An exposed phenylalanine on a β-strand, neighboured by valines and by a second phenylalanine near the C-terminus, marks the binding site on the target, a MoaD/ThiS family protein from a Bacillota bacterium. The binder is a helical minibinder of 72 residues. All structures and effects described here are predicted by computation, and none has been measured.

Target sequence: MRIKVFAGMKHFFGQKEEIDLSLEEPCSVGELTEKLNLPEDLHFVVVRDGQSLGSDDLVSDNDQVSLVRFVSGG

Starting binder sequence: HSVRERMRLLISKMKKAYKKFLKKHPGNYSALYRLQSLIDAAEETYYESVDEEALKVMEFLFREFEKIIKSQ

Predicted starting complex, target first:
């Protein structure tokens, strides 16, 4: 799968704008964030085709997603 | 219009709405901070990439911005 990195997320990926990640089977967004080794206290959103994905939503090897960071409210 | 112009238009709309919101709700610091963060994210997106995927990300940021405006 292809992962584009936007809006202050590049720092966590060595200033790369894109990351390729191979998935043998679909995984949840929660599992994806664990695979990416991102800090537990980092608030960010996974976006696919302009729509945000929740932690339980599935992604597959054929997906392209974007990682976007902003301050979410309480 | 071009992708670049559409992205610039979305940022301009957010900035104008922010100024209007600030005049109407000057003490709502939490909402103001969240709105500013979304504008900052949009500007960073524009700085990094001008293409259809970046535009889709910016459209998402604009929708989140509008949700905060409407919830106040």
């Amino acid at each position: 799968m292809r992962i584009k990195v936007f809006a202050g997320m590049k720092h966590f990926f060595g200033q790369k704008e894109e990351i390729d990640l191979s998935l043998e089977e679909p995984c949840s967004v929660g599992e994806l964030t664990e695979k990416l080794n991102l800090p537990e206290d980092l608030h960010f959103v996974v976006v696919r085709d302009g729509q945000s994905l929740g932690s339980d939503d599935l992604v597959s090897d054929n997906d392209q997603v974007s990682l976007v960071r902003f301050v979410s409210g309480g | 219009h071009s992708v670049r112009e559409r992205m610039r238009l979305l940022i301009s709309k957010m900035k104008k709405a922010y100024k209007k919101f600030l005049k109407k709700h000057p003490g709502n610091y939490s909402a103001l901070y969240r709105l500013q963060s979304l504008i900052d994210a949009a500007e960073e997106t524009y700085y990094e990439s001008v293409d259809e995927e970046a535009l889709k990300v910016m459209e998402f940021l604009f929708r989140e911005f509008e949700k905060i405006i409407k919830s106040q």

In the starting model, binder helix 2 runs from the target's tail (F70, V71 and G73) to its F6, A7, G8 and K10. Helix 3 covers target F6, V45, V47, V68 and F70, with salt bridges at the margins of the interface.

## Mutant 1: position 44

Changing E to Q at position 44 of the binder is predicted to boost binding. This helix 2 residue still rests against target A7, but the hydrogen bond to the target's G8 backbone passes to binder E48. Binder E53 gains a hydrogen bond to target Q64, while binder T45 eases away from target F6 and binder K56 loses its salt bridge to target D49. Removing a charge one turn from E48 may help that glutamate settle against the target loop. This mutant becomes the working design.

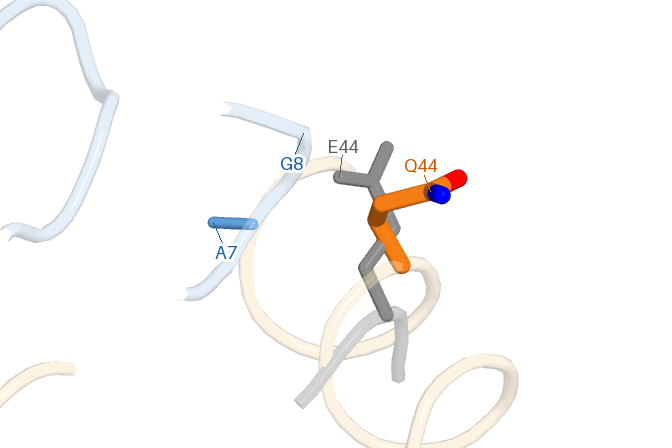
E to Q at position 44 beside target A7 and G8, with the old side chain in gray, the new one in orange and target residues in blue. These views use one predicted model apiece and draw its polar contacts as dashes; some don't hold up in repeat predictions, and the text doesn't count them.

## Mutant 2: position 57

With V to I at position 57, predicted binding is much stronger. Both residues reach from helix 3 to target F6 and V68, so the partners are unchanged. The extra carbon of isoleucine probably fills the space between these hydrophobic side chains more completely. The mutation is carried forward.

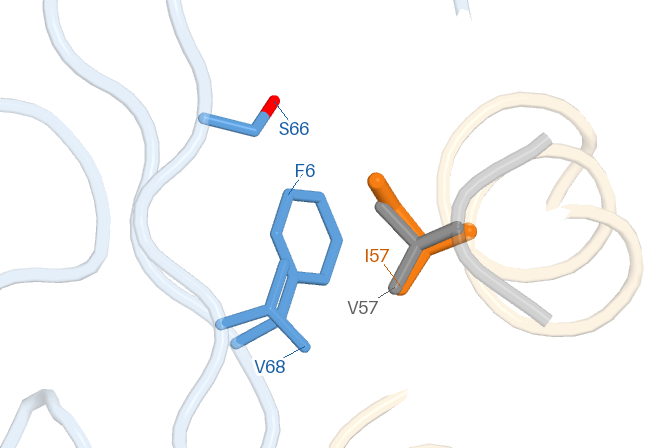
V to I at position 57, with target F6, S66 and V68.

## Mutant 3: position 54

The mutation A to G at position 54 is predicted to be harmful. Either residue only grazes target F6, which binder E53 now also contacts. Glycine removes a methyl group and favors a flexible backbone, which may loosen the start of helix 3. Alanine stays.

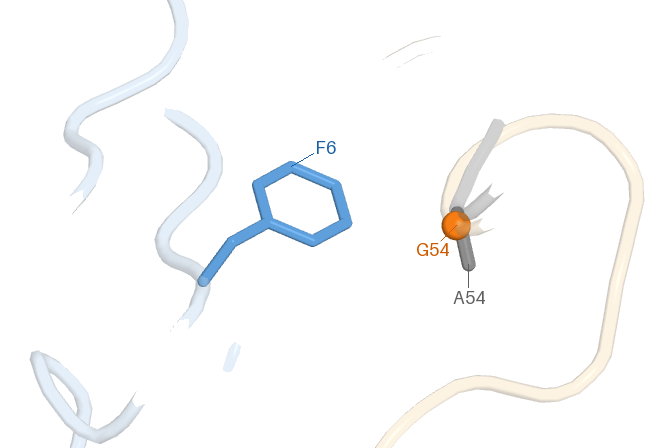
A to G at position 54, next to target F6.

## Mutant 4: position 29

Predicted affinity is about the same after Y to A at position 29. Neither side chain at this helix 2 position keeps a lasting contact with the target, consistent with the ring being dispensable. The working design retains tyrosine.

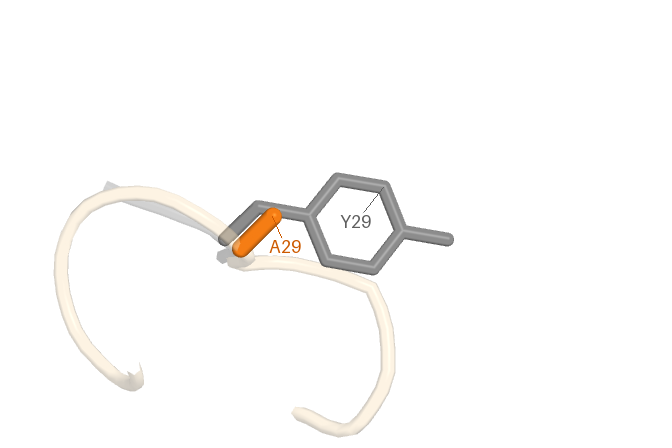
Y to A at position 29, with no target residue near enough to be drawn.

## Mutant 5: positions 41 and 63

A to V at position 41, combined with R to K at position 63, is predicted to diminish binding greatly. In the working design, A41 on helix 2 lightly touches target A7, R69 and F70, and R63 on helix 3 hydrogen-bonds to the target's G50 backbone. The mutant cannot be placed reliably on the target. Valine may crowd a tight space, or lysine may fail to replace the arginine's bond, but the effects cannot be separated. Neither mutation is kept.

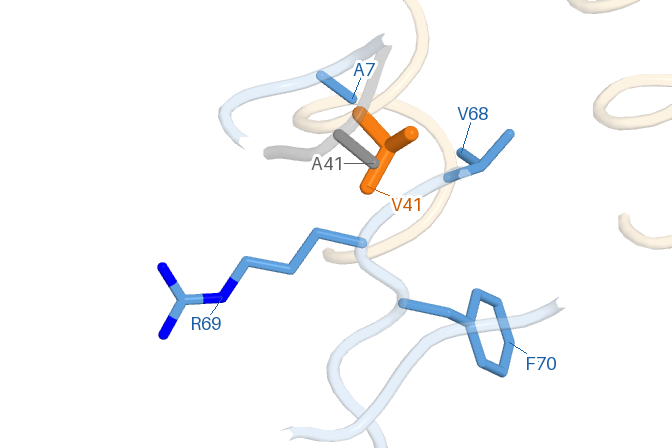
A to V at position 41, among target A7, V68, R69 and F70.

## Mutant 6: positions 41 and 60

When A to S at position 41 accompanies F to L at position 60, the modelled interface deteriorates sharply. Serine adds a hydrogen bond to the target's R69 backbone. On helix 3, F60 spans target V47, S52 and F70, whereas leucine reaches only V47. Both the reduced coverage and the cost of burying a hydroxyl are plausible causes, and neither is tested alone. The pair is discarded.

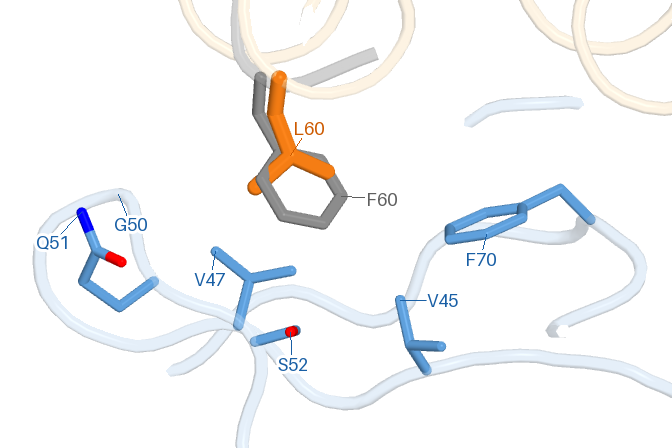
F to L at position 60, with target V45, V47, S52 and F70 among the residues drawn.

## Mutant 7: position 61

Predicted binding is far weaker with L to R at position 61. The leucine, on helix 3, lies against target V68 and F70, and the mutant yields no dependable model of the complex. A long, charged side chain is probably a poor match for this nonpolar surface. Leucine remains.

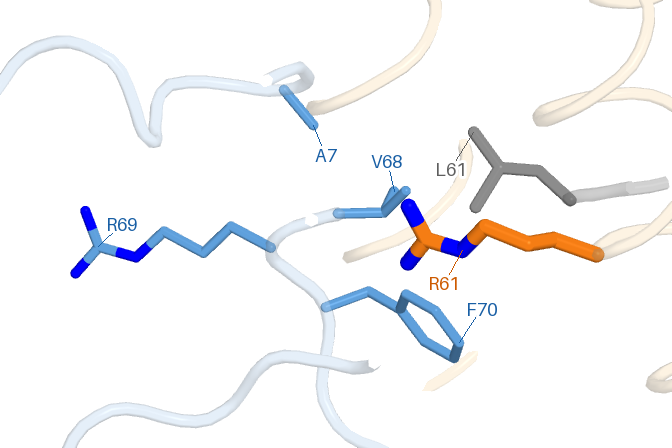
L to R at position 61, overlaid on the earlier design's pose, with target A7, V68, R69 and F70.

## Mutant 8: position 44

Q to V at position 44 is predicted to be harmless, though it brings no clear gain. Valine contacts target A7 just as glutamine does. Since two quite different neutral residues fare alike, the earlier benefit at this position may reflect loss of the negative charge more than any property of the amide. The working design keeps glutamine.

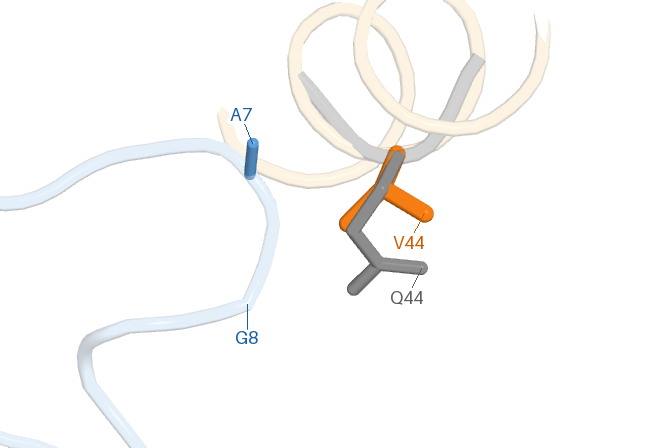
Q to V at position 44, near target A7 and G8.

## Mutant 9: position 57

After I to G at position 57, predicted affinity is much lower. The side chain that meets target F6 and V68 is gone, and no bound arrangement is predicted with confidence. Glycine likely leaves a hole in the middle of the interface and may also destabilize helix 3. The mutation is dropped.

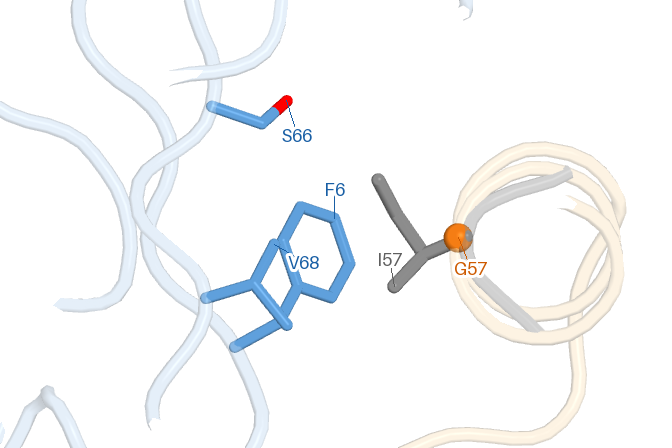
I to G at position 57, superimposed on the earlier design's pose, with target F6, S66 and V68.

## Mutant 10: position 45

The modelled interface deteriorates with T to N at position 45, on helix 2. Both residues make only glancing contact with target F6 and A7. Elsewhere, binder L61 loses its contact with target V68, while binder E53 gains one with target F6. The more polar asparagine may sit less comfortably beside the aromatic ring, although its own contacts do not explain the decline. Threonine is retained.

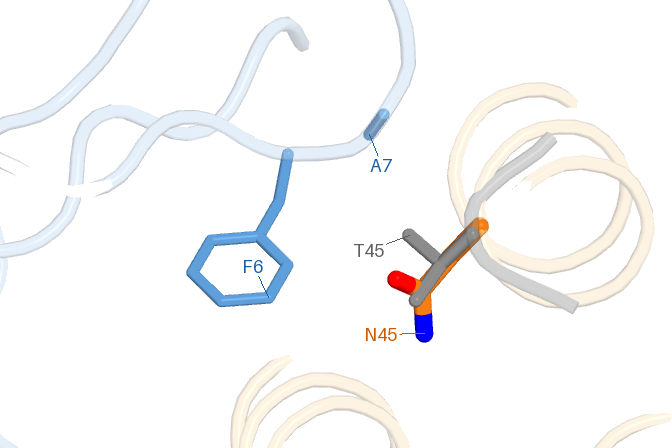
T to N at position 45, beside target F6 and A7.

## Mutant 11: position 45

T to F at position 45 is predicted to be very harmful. Threonine just brushes target F6 and A7, and with phenylalanine the binder's placement becomes uncertain. There is probably too little room for a ring, a reminder that light contact need not mean empty space. The working design is unchanged.

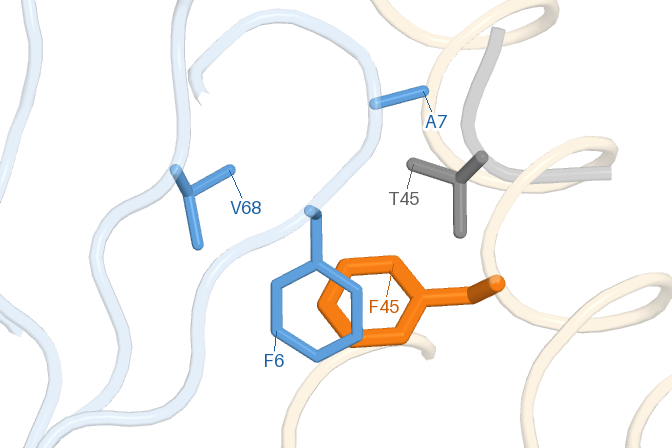
T to F at position 45, with target F6, A7 and V68.

## Mutant 12: position 37

Changing S to I at position 37 is predicted to diminish binding. The helix 2 serine touches target V71 and hydrogen-bonds to its backbone. Isoleucine has no hydroxyl and leans on target F70 instead. Binder Y33, R34 and F60 also lose their respective contacts with target V71, G73 and F70, suggesting that the serine helps hold the target's tail in place. Serine stays.

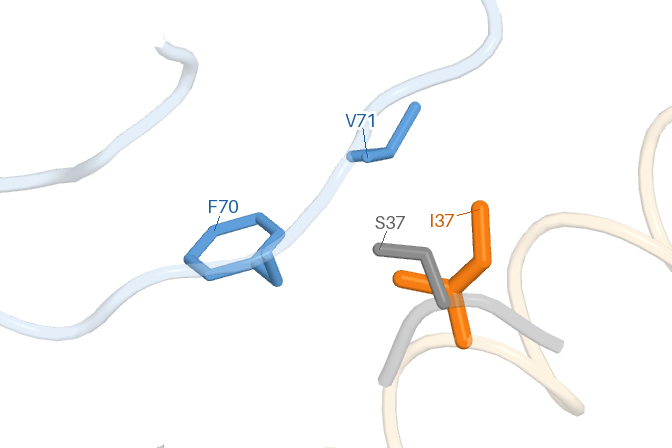
S to I at position 37, alongside target F70 and V71.

## Mutant 13: positions 16 and 38

With K to N at position 16 and L to A at position 38, predicted affinity is higher. Position 16, on helix 1, has no persistent target contact before or after. On helix 2, alanine preserves the leucine's contact with target F70, while binder F60 loses its own contact with that ring. A smaller residue may accommodate F70 more easily, but the contacts give no clear explanation, and the gain belongs to the pair. Both mutations enter the working design.

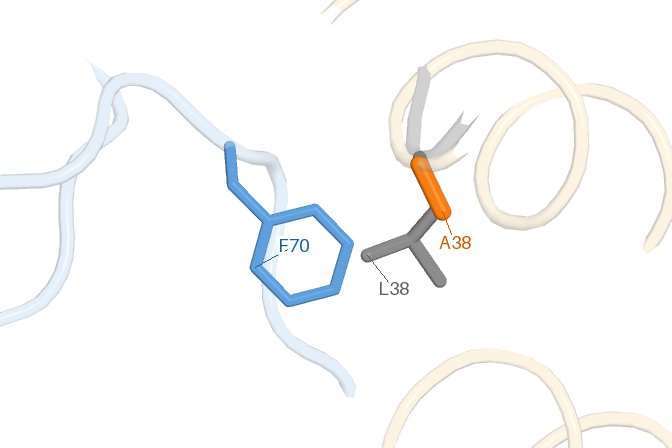
L to A at position 38, next to target F70.

## Mutant 14: position 57

I to A at position 57 makes predicted binding much weaker. Alanine still touches target F6 but no longer reaches V68, and a new hydrogen bond from binder T45 to the target's A7 backbone does not compensate. Because alanine suits helices, lost hydrophobic bulk is the likely cause, which also fits the results for glycine and valine. Isoleucine is kept.

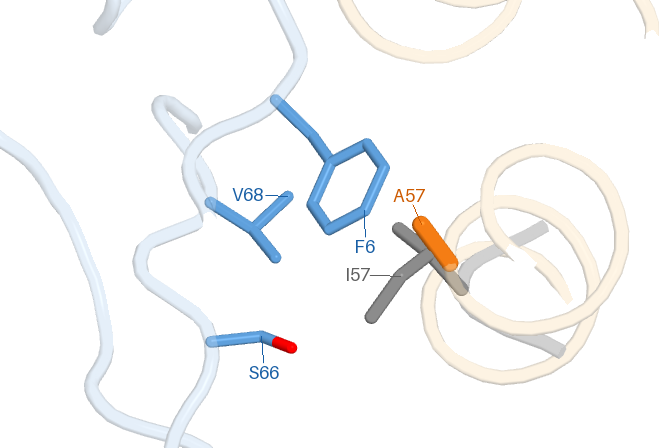
I to A at position 57, with target F6, S66 and V68.

## Mutant 15: position 48

The mutation E to Y at position 48 is predicted to diminish binding severely. From helix 2, the glutamate hydrogen-bonds to the backbone of target A7 and G8 and lies against target K10. Tyrosine only skims target K10 and E17. Binder Q44 picks up the bond to G8 and other contacts shift, but this apparently cannot replace a carboxylate suited to both the loop backbone and the nearby positive charge. Glutamate remains.

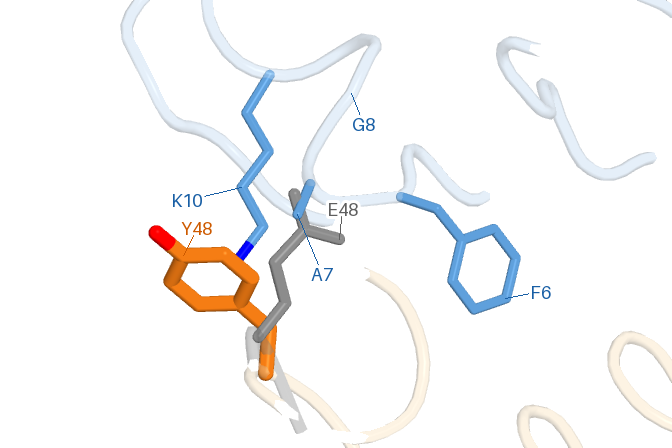
E to Y at position 48, near target F6, A7, G8 and K10.

## Mutant 16: position 54

Following A to I at position 54, the modelled interface deteriorates greatly. Contact with target F6 stays marginal despite the added bulk. Binder Q44, S49 and D51 gain contacts with target G8, F6 and K4, respectively, but binder A38 parts from target F70 and binder E48 from target K10. The branched side chain may force the helices to shift. As glycine is also unfavorable, a small helix-forming residue seems to fit best, and alanine is retained.

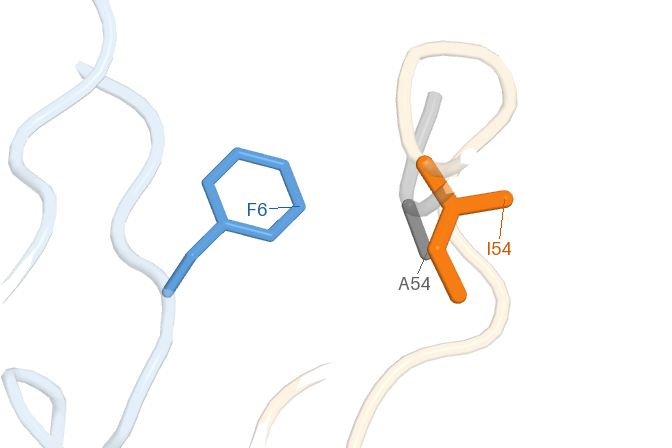
A to I at position 54, beside target F6.

## Mutant 17: position 61

Predicted affinity is far lower with L to F at position 61. The ring keeps the leucine's contacts with target V68 and F70 and adds target A7. Among the surrounding changes, binder F60 trades target V45 for F70, and binder A38 loses F70. The larger side chain probably disturbs the fit of its neighbours, so added contacts need not be beneficial. The mutation is not adopted.

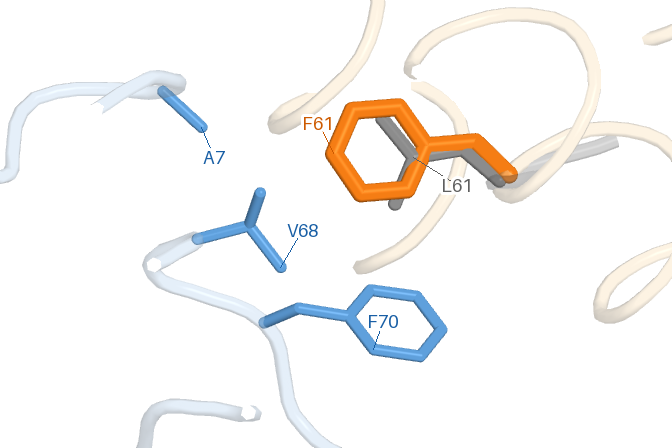
L to F at position 61, with target A7, V68 and F70.

## The resulting design

The best design overall is mutant 13, which carries E to Q at position 44, V to I at position 57, K to N at position 16 and L to A at position 38. Its predicted binding is much stronger than that of the starting design, and its interface is modelled with confidence.

Final binder sequence: HSVRERMRLLISKMKNAYKKFLKKHPGNYSALYRLQSAIDAAEQTYYESVDEEALKIMEFLFREFEKIIKSQ

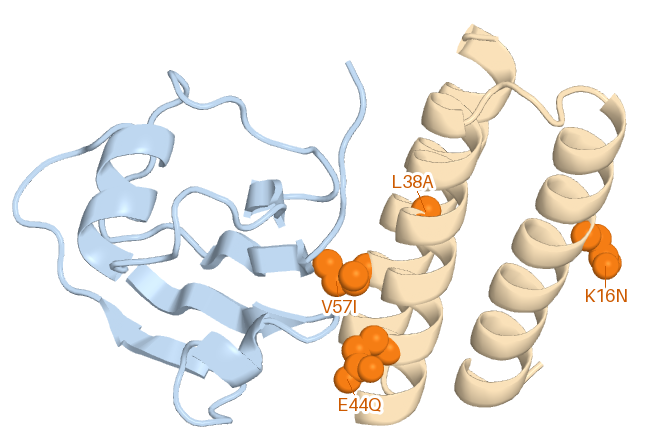
The whole final complex, with the target in pale blue, the binder in pale orange and side chains that differ from the start as orange spheres.

The predictions favor a closely fitted hydrophobic centre on binder helix 3: isoleucine at 57 against target F6 and V68, and leucine at 61 against target V68 and F70. Binder F60 extends this surface over target V45, V47 and S52, although it is changed only as part of a pair. Around the centre, they favor polar side chains that bond to the target's backbone, namely serine at 37 for V71 and glutamate at 48 for A7 and G8, together with a neutral residue at 44. Compact residues are preferred at binder positions 45 and 54 and, on the evidence of paired mutations only, perhaps at 38 and 41.

The changes to avoid, according to the models, are shrinking position 57, placing a charge or an aromatic ring at 61, adding bulk at 45 or 54, using asparagine at 45 or glycine at 54, and giving up the hydrogen bonds made from 37 and 48.